Shaping a Minibinder Against a Bacterial DinB-like Domain

The binder covers a surface of a bacterial DinB-like domain-containing protein formed by the target's first helix, neighbouring helical residues and the two ends of its chain. It offers a mixture of hydrophobic and charged side chains.

Target sequence: MSAAEGYKKELEMTLKFFQTTISVFEEADSGYTPQPELYTVASHVAHTGDTVSWFIEGAFGAGWNMDFEAEVAKAKAVTSLAEAKKQLEQAFANAAGVIGAASDQELFEPIPDKRIMEGAPRCSIVSGITDHTAHHRGALAVYARLKGKEPPMPYA

Starting binder, 87 residues: GAEEIRDELFQVKAQISEIEEGIEELEILLEKLKKEGGNNKELIEWAENRLNLLELKLKYMKEREKNLKAELKDADDDDDDDDEDEN

Computed backbone of the complex, before any changes:
Amino acid sequence: MSAAEGYKKELEMTLKFFQTTISVFEEADSGYTPQPELYTVASHVAHTGDTVSWFIEGAFGAGWNMDFEAEVAKAKAVTSLAEAKKQLEQAFANAAGVIGAASDQELFEPIPDKRIMEGAPRCSIVSGITDHTAHHRGALAVYARLKGKEPPMPYA
Amino acid sequence: GAEEIRDELFQVKAQISEIEEGIEELEILLEKLKKEGGNNKELIEWAENRLNLLELKLKYMKEREKNLKAELKDADDDDDDDDEDEN
Repeated sequence: MSAAEGYKKELEMTLKFFQTTISVFEEADSGYTPQPELYTVASHVAHTGDTVSWFIEGAFGAGWNMDFEAEVAKAKAVTSLAEAKKQLEQAFANAAGVIGAASDQELFEPIPDKRIMEGAPRCSIVSGITDHTAHHRGALAVYARLKGKEPPMPYA
Repeated sequence: GAEEIRDELFQVKAQISEIEEGIEELEILLEKLKKEGGNNKELIEWAENRLNLLELKLKYMKEREKNLKAELKDADDDDDDDDEDEN
């Protein structure tokens, strides 16, 4: 199995685990948040997808977008869980396409834009995506329980 | 220069050590998961994929280490050409 196929598979599994946890939410849950300053369900899901795209653009595209305030505002503007899920799936599909087309050299050489993850190989963004996606999956598991919903076991 | 090559070689050696430790940890985990059986299929698949990726990365980093050692040897040989006979 090539490195590209292996990293692509890790992205697919990361998405699957996330989708399993959020499967308990309905469209009516889109705007739910336990506190006004926190992301809603829809915003968490949209932000997760936006960050996947951010990692890909940082390592394989034009470089790191450092306007984090704009990224927060973008995520908070997404009010539909169905729309957020569509954006998330699109971001992961695009990431899989970019990773799947990369050579071993491209995957293992350092990220050119040194402002974030300096010295790390491009493939390191897959660990970043996995970690960040799991972080928001954990937050949404808590949101689900606060609404009296029990998320399914993701690893089964 | 030689100093920059030494710095990179140090970093690459550290990465090799971390990768080798990660491979050992995943081999232990895989053995345990396969003995348990049952509903560990996705965890086994995840761990096997991670092991494959670490092995590919280890191969790349060992080649990088070899190239850096050769570059360092050439850079150290060039340092012997200091011009010290000018007054």

Every structure and every effect on binding described here is computed, not measured. Each trial modifies the best design so far, called the baseline, and is compared with it. Swapped residues belong to the binder and lie in its second helix unless stated otherwise.

1. The first swap, p.Lys57Ile, replaces a lysine resting against the target's Phe108. It is predicted to impair binding, and the baseline stands. No reliable bound arrangement emerges. Isoleucine is hydrophobic, but its branch near the backbone may fit poorly where a flexible chain lay.

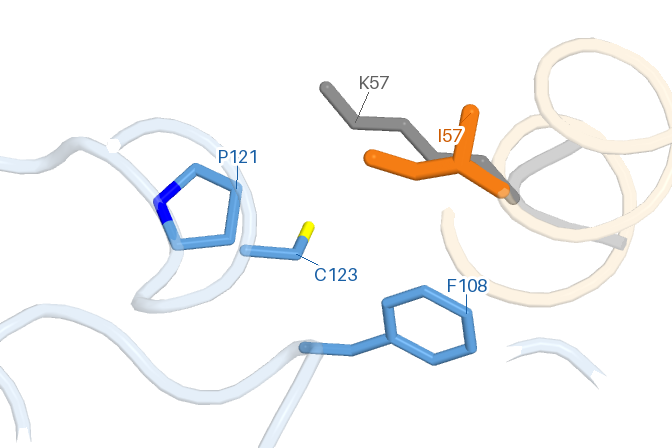
The p.Lys57Ile swap beside target Phe108, Pro121 and Cys123, with the old side chain gray, the new one orange and target residues blue. These views use one predicted model apiece and draw its polar contacts as dashes; the description keeps to bonds found in a majority of the models.

2. The swap p.Asn39Leu alters a loop residue with no lasting hold on the target. The modelled interaction is essentially unchanged, so asparagine stays. Leucine finds no partner either, which probably explains the indifference.

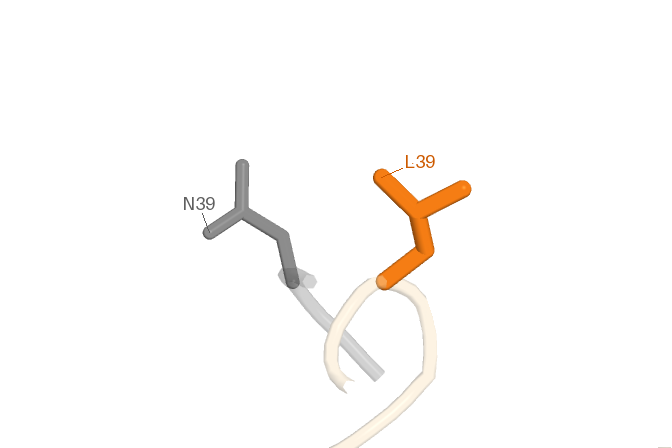
The p.Asn39Leu swap, with no target residue near enough to draw.

3. Next, p.Glu45Asp and p.Asn52Ser shorten a glutamate that grazes target Lys9 and an asparagine that hydrogen-bonds to the backbone of target Met1. Predicted binding holds level, and neither is kept. Asp45 makes no consistent contact and Ser52 only brushes Met1, while the binder's Asn49 and Leu53 now lean on that methionine. The hydrogen bond appears dispensable.

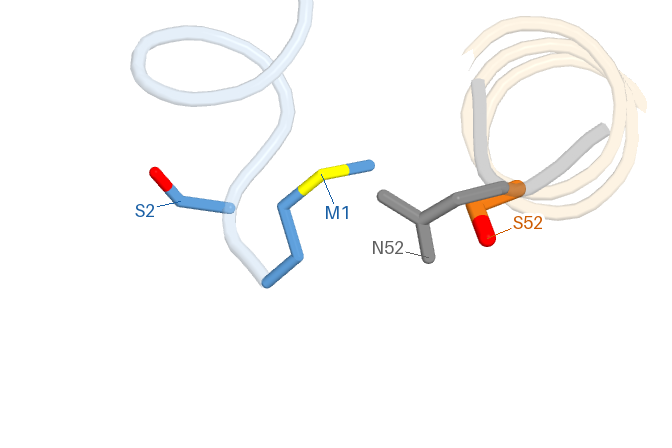
The p.Asn52Ser swap near target Met1 and Ser2.

4. In p.Glu42Asp with p.Leu53Ile, the original glutamate forms a salt bridge with target Lys16, and the leucine lies over target Ala3, Gly6 and Tyr7. The modelled interface deteriorates, and the pair is dropped. The binder's placement becomes uncertain. Both swaps conserve chemistry, so reach or shape may matter, though either could be responsible.

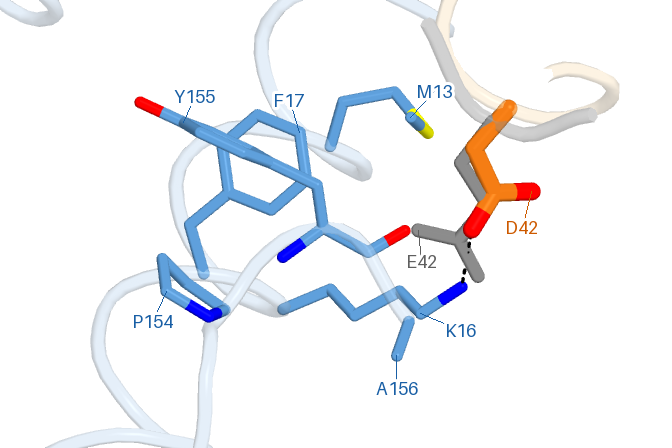
The p.Glu42Asp swap among target Met13, Lys16, Phe17 and Tyr155.

5. The swap p.Leu56Ala trims a side chain touching target Ser2 and Ala3. The modelled interaction gets weaker, with no dependable docking, and leucine remains. A methyl group is probably too small to cover this patch.

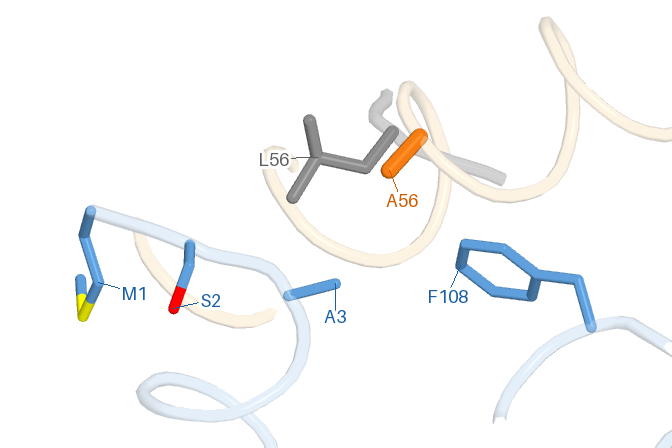
The p.Leu56Ala swap near target Met1, Ser2, Ala3 and Phe108.

6. With p.Leu56Phe, the same leucine beside target Ser2 and Ala3 becomes aromatic. This is predicted to impair binding and is set aside. The complex again cannot be modelled with confidence. Together with the alanine result, this suggests a space suited to a medium-sized side chain.

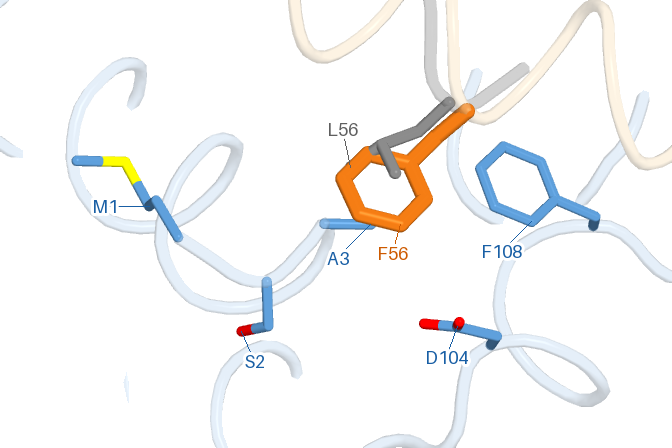
The p.Leu56Phe swap near target Ser2, Ala3, Asp104 and Phe108.

7. The swap p.Arg50Gln removes an arginine that lies against target Glu10 and forms a salt bridge with it. The modelled interface deteriorates, so arginine is retained. No convincing bound position is found. Shorter, neutral glutamine cannot supply the charge pairing, a plausible cause of the loss.

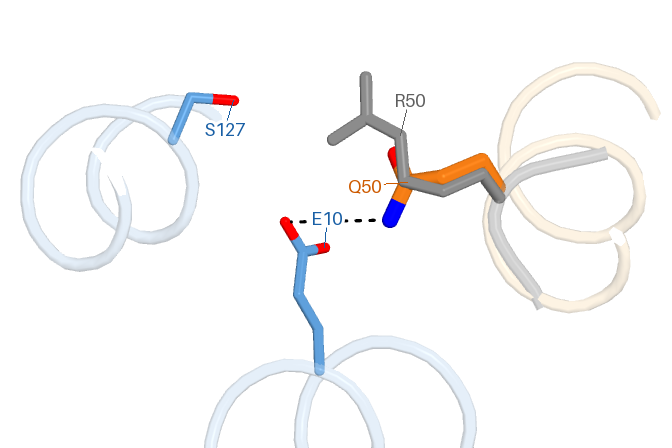
The p.Arg50Gln swap near target Glu10 and Ser127.

8. Here p.Leu43Ile changes a residue touching target Tyr155, and p.Asn52Met removes the hydrogen bond to target Met1. Predicted binding is about the same, and the baseline stays. Ile43 loses the tyrosine, whereas Met52 settles against Met1. Elsewhere, binder Gln15 hydrogen-bonds to the backbone of target Gly119, and binder Lys57 meets target Pro121. Gains and losses may cancel.

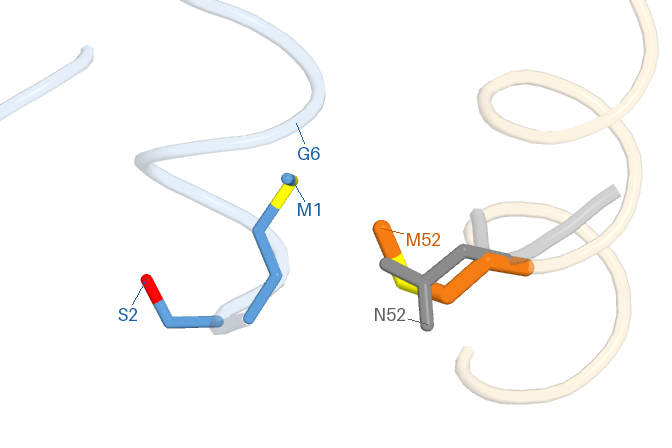
The p.Asn52Met swap near target Met1, Ser2 and Gly6.

9. The swap p.Glu42Leu trades the salt bridge with target Lys16 for a hydrocarbon side chain. The modelled interaction gets stronger, and this design becomes the baseline. Leu42 nestles against target Phe17, Tyr155 and Ala156. Burying this hydrophobic patch probably repays more than the charge pair did, since exposed salt bridges compete with water.

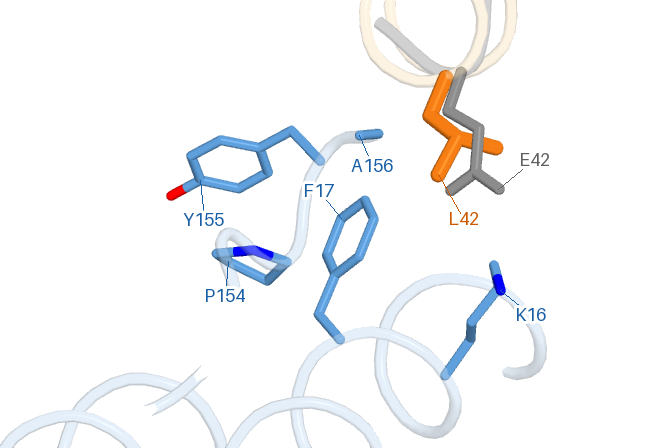
The p.Glu42Leu swap among target Lys16, Phe17, Tyr155 and Ala156.

10. The pair p.Leu43Phe and p.Lys57Glu alters residues resting on target Tyr155 and Phe108, respectively. It is predicted to improve binding greatly, and both swaps are carried forward. Phe43 lies against Tyr155, and the backbones of binder residues 42 and 43 now hydrogen-bond to that tyrosine's backbone. Glu57 keeps the Phe108 contact and hydrogen-bonds to target Tyr7. Binder Glu45 gains a salt bridge with target Lys9, while Leu53 leaves target Ala3. Firmer anchoring of the target's tail may contribute, but the two swaps are not tested separately.

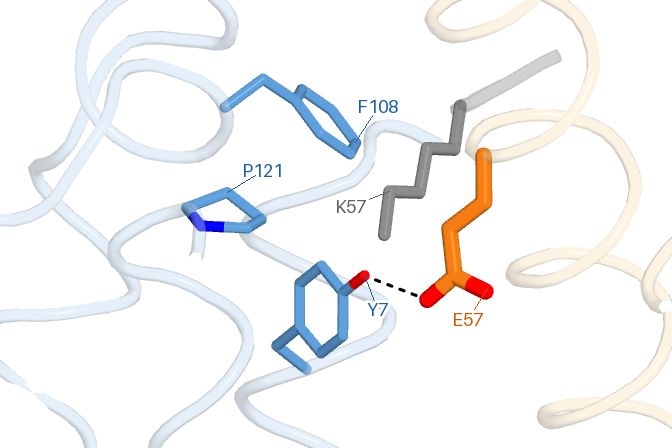
The p.Lys57Glu swap near target Tyr7, Phe108 and Pro121.

11. The swaps p.Leu53Tyr and p.Glu57Met replace a leucine now covering target Gly6, Tyr7 and Glu10, and the glutamate touching Tyr7 and Phe108. The modelled interface deteriorates sharply, and both are discarded. No trustworthy complex results. A tyrosine could crowd the close approach to Gly6, although the methionine's share is unknown.

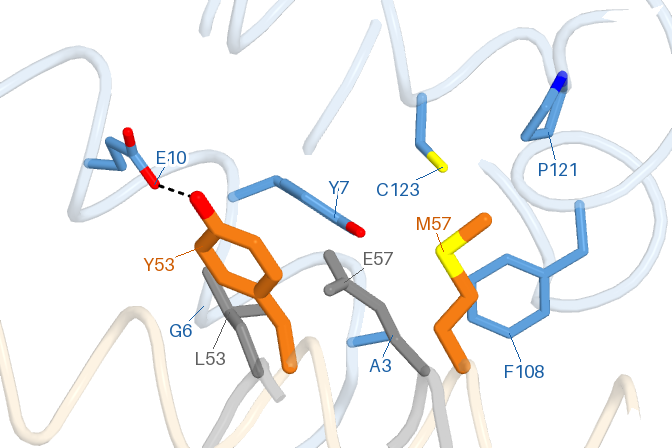
The p.Leu53Tyr and p.Glu57Met swaps near target Gly6, Tyr7, Glu10 and Phe108.

12. On its own, p.Glu57Leu replaces the glutamate that hydrogen-bonds to target Tyr7 and touches Phe108. The modelled interaction hardly changes, so Glu57 stays. Leu57 contacts target Phe108, Pro121 and Cys123. The binder's Met61 also reaches Pro121, its Leu53 regains Ala3, and its Gln15 bonds to the Gly119 backbone. These contacts may offset the lost hydrogen bond. Isoleucine's poorer showing in trial 1 could reflect its shape or the different baseline.

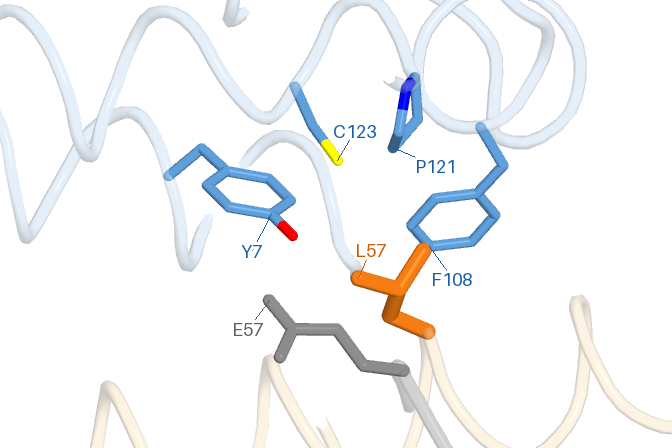
The p.Glu57Leu swap near target Tyr7, Phe108, Pro121 and Cys123.

13. Two neighbours change in p.Asn49Glu and p.Arg50Met. The asparagine touches target Gly6 and Lys9 and hydrogen-bonds to the Gly6 backbone, while the arginine pairs with target Glu10. Predicted binding is severely impaired, and the baseline stands. The binder has no well-defined placement. Removing a positive charge and adding a negative one near Glu10 may be costly, as may losing the asparagine's hydrogen bond donor.

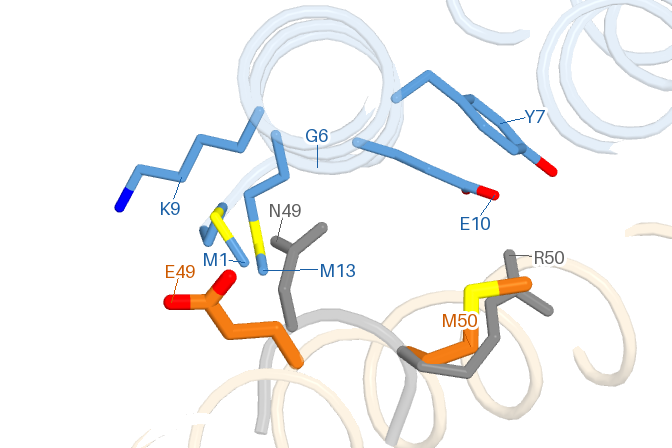
The p.Asn49Glu and p.Arg50Met swaps near target Gly6, Lys9 and Glu10.

14. In p.Lys41Glu with p.Asn49Leu, a lysine skimming target Tyr155 and Ala156 changes along with the asparagine bonded to target Gly6. The modelled interaction gets much weaker, and neither swap is adopted. Glu41 only grazes Tyr155. Leu49 touches target Met1, Gly6, Lys9 and Glu10, but its side chain cannot hydrogen-bond. Binder Leu42 also loses its contact with Lys16, and Glu45 its snug fit against Lys9. The missing hydrogen bond is a likely cause, though the charge reversal may contribute.

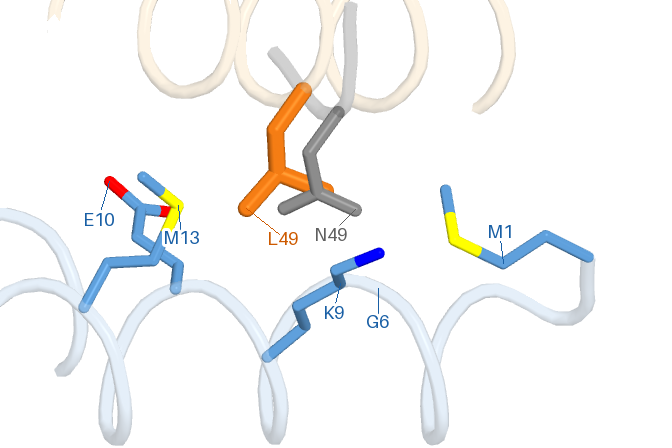
The p.Asn49Leu swap near target Met1, Gly6, Lys9 and Glu10.

15. The swap p.Asp77Gly affects a residue with no persistent target contact. The modelled interface is no better or worse, and aspartate remains. Glycine also stays clear of the target. Binder Trp46 gains contacts with target Glu10 and Thr130, a distant shift with no evident link to the swap.

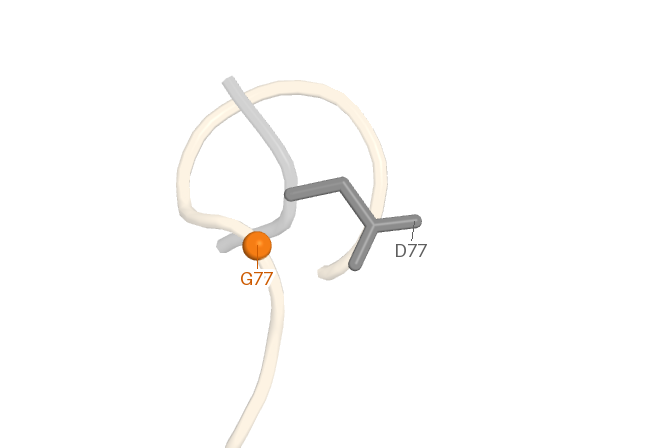
The p.Asp77Gly swap, with no target residue within drawing range.

16. The pair p.Trp46Phe and p.Leu56Ile changes a tryptophan lying on target Met13 and Phe17 and a leucine touching target Ala3. The modelled interface improves, giving a new baseline. Phe46 keeps both partners and adds target Glu10, Ile56 spans Ala3 and Phe108, and binder Leu42 now reaches Met13. A smaller ring and a reshaped, medium-sized aliphatic chain may seat the helix better, though neither can be credited alone.

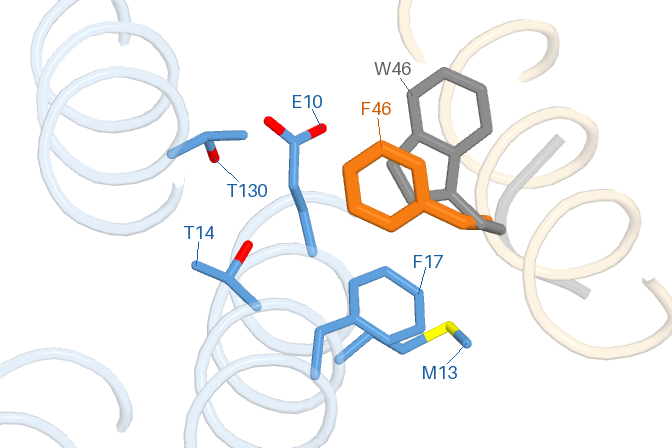
The p.Trp46Phe swap near target Glu10, Met13, Phe17 and Thr130.

17. The swaps p.Phe46Asn and p.Tyr60Trp replace the ring over target Glu10, Met13 and Phe17 and a tyrosine against target Phe108. They are predicted to impair binding and are not kept. Asn46 retains Met13 and Phe17 but loses Glu10, while Trp60 touches target Asp104 as well as Phe108. Binder Leu53 regains Ala3, and Glu45 loses Met13. A small polar amide probably covers the hydrophobic patch poorly, but the tryptophan may share responsibility.

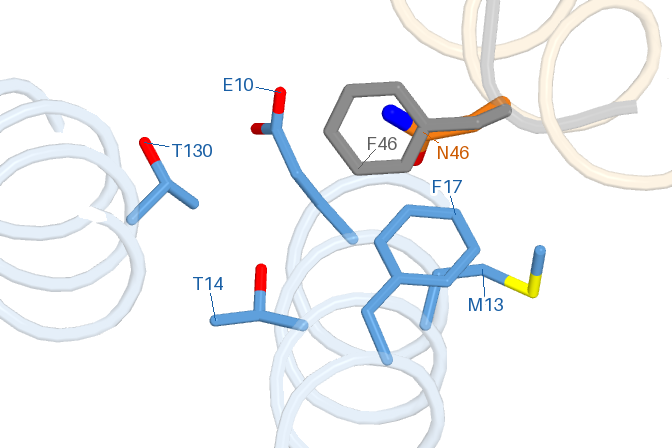
The p.Phe46Asn swap near target Glu10, Met13, Thr14 and Phe17.

The best design is that of trial 16, combining p.Glu42Leu, p.Leu43Phe, p.Trp46Phe, p.Leu56Ile and p.Lys57Glu. Its interface is confidently modelled, and it is predicted to bind far better than the starting design.

Final binder: GAEEIRDELFQVKAQISEIEEGIEELEILLEKLKKEGGNNKLFIEFAENRLNLLEIELKYMKEREKNLKAELKDADDDDDDDDEDEN

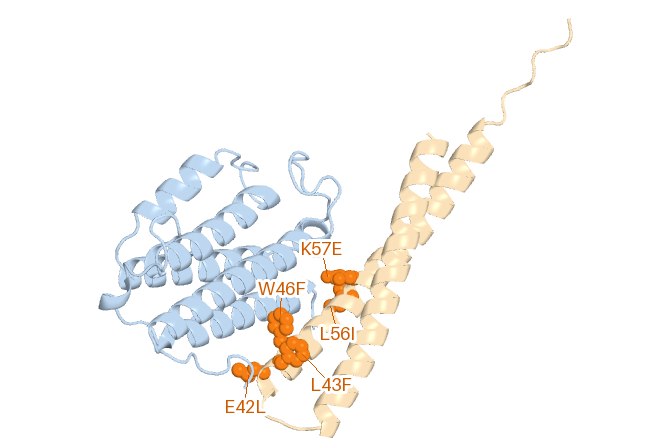
The final complex, with the target pale blue, the binder pale orange and side chains that differ from the start as orange spheres.

Against this target, the predictions favor one helix with hydrophobic anchors at both ends of its contact face and specific polar contacts between them. At one end, the binder's Leu42, Phe43 and Phe46 cover target Met13, Phe17 and Tyr155, supported by backbone hydrogen bonds to Tyr155. Leucine at 42 is the only improvement shown by a lone swap. In the middle, the predictions favor Asn49 bonding to the target's Gly6 backbone, Arg50 pairing with Glu10, and Leu53 over Gly6 and Tyr7. At the other end, binder Ile56, Glu57 and Tyr60 meet target Phe108. Position 56 suits a medium aliphatic side chain, while 57 accepts glutamate or leucine. Binder positions 39, 45, 52 and 77 tolerate the swaps tried.

The predictions argue against alanine or phenylalanine at 56, glutamine at 50 and, at least in the starting design, isoleucine at 57. With less certainty, because these swaps came in pairs, they also discourage replacing Asn49 or Leu53, or putting a small polar residue at 46.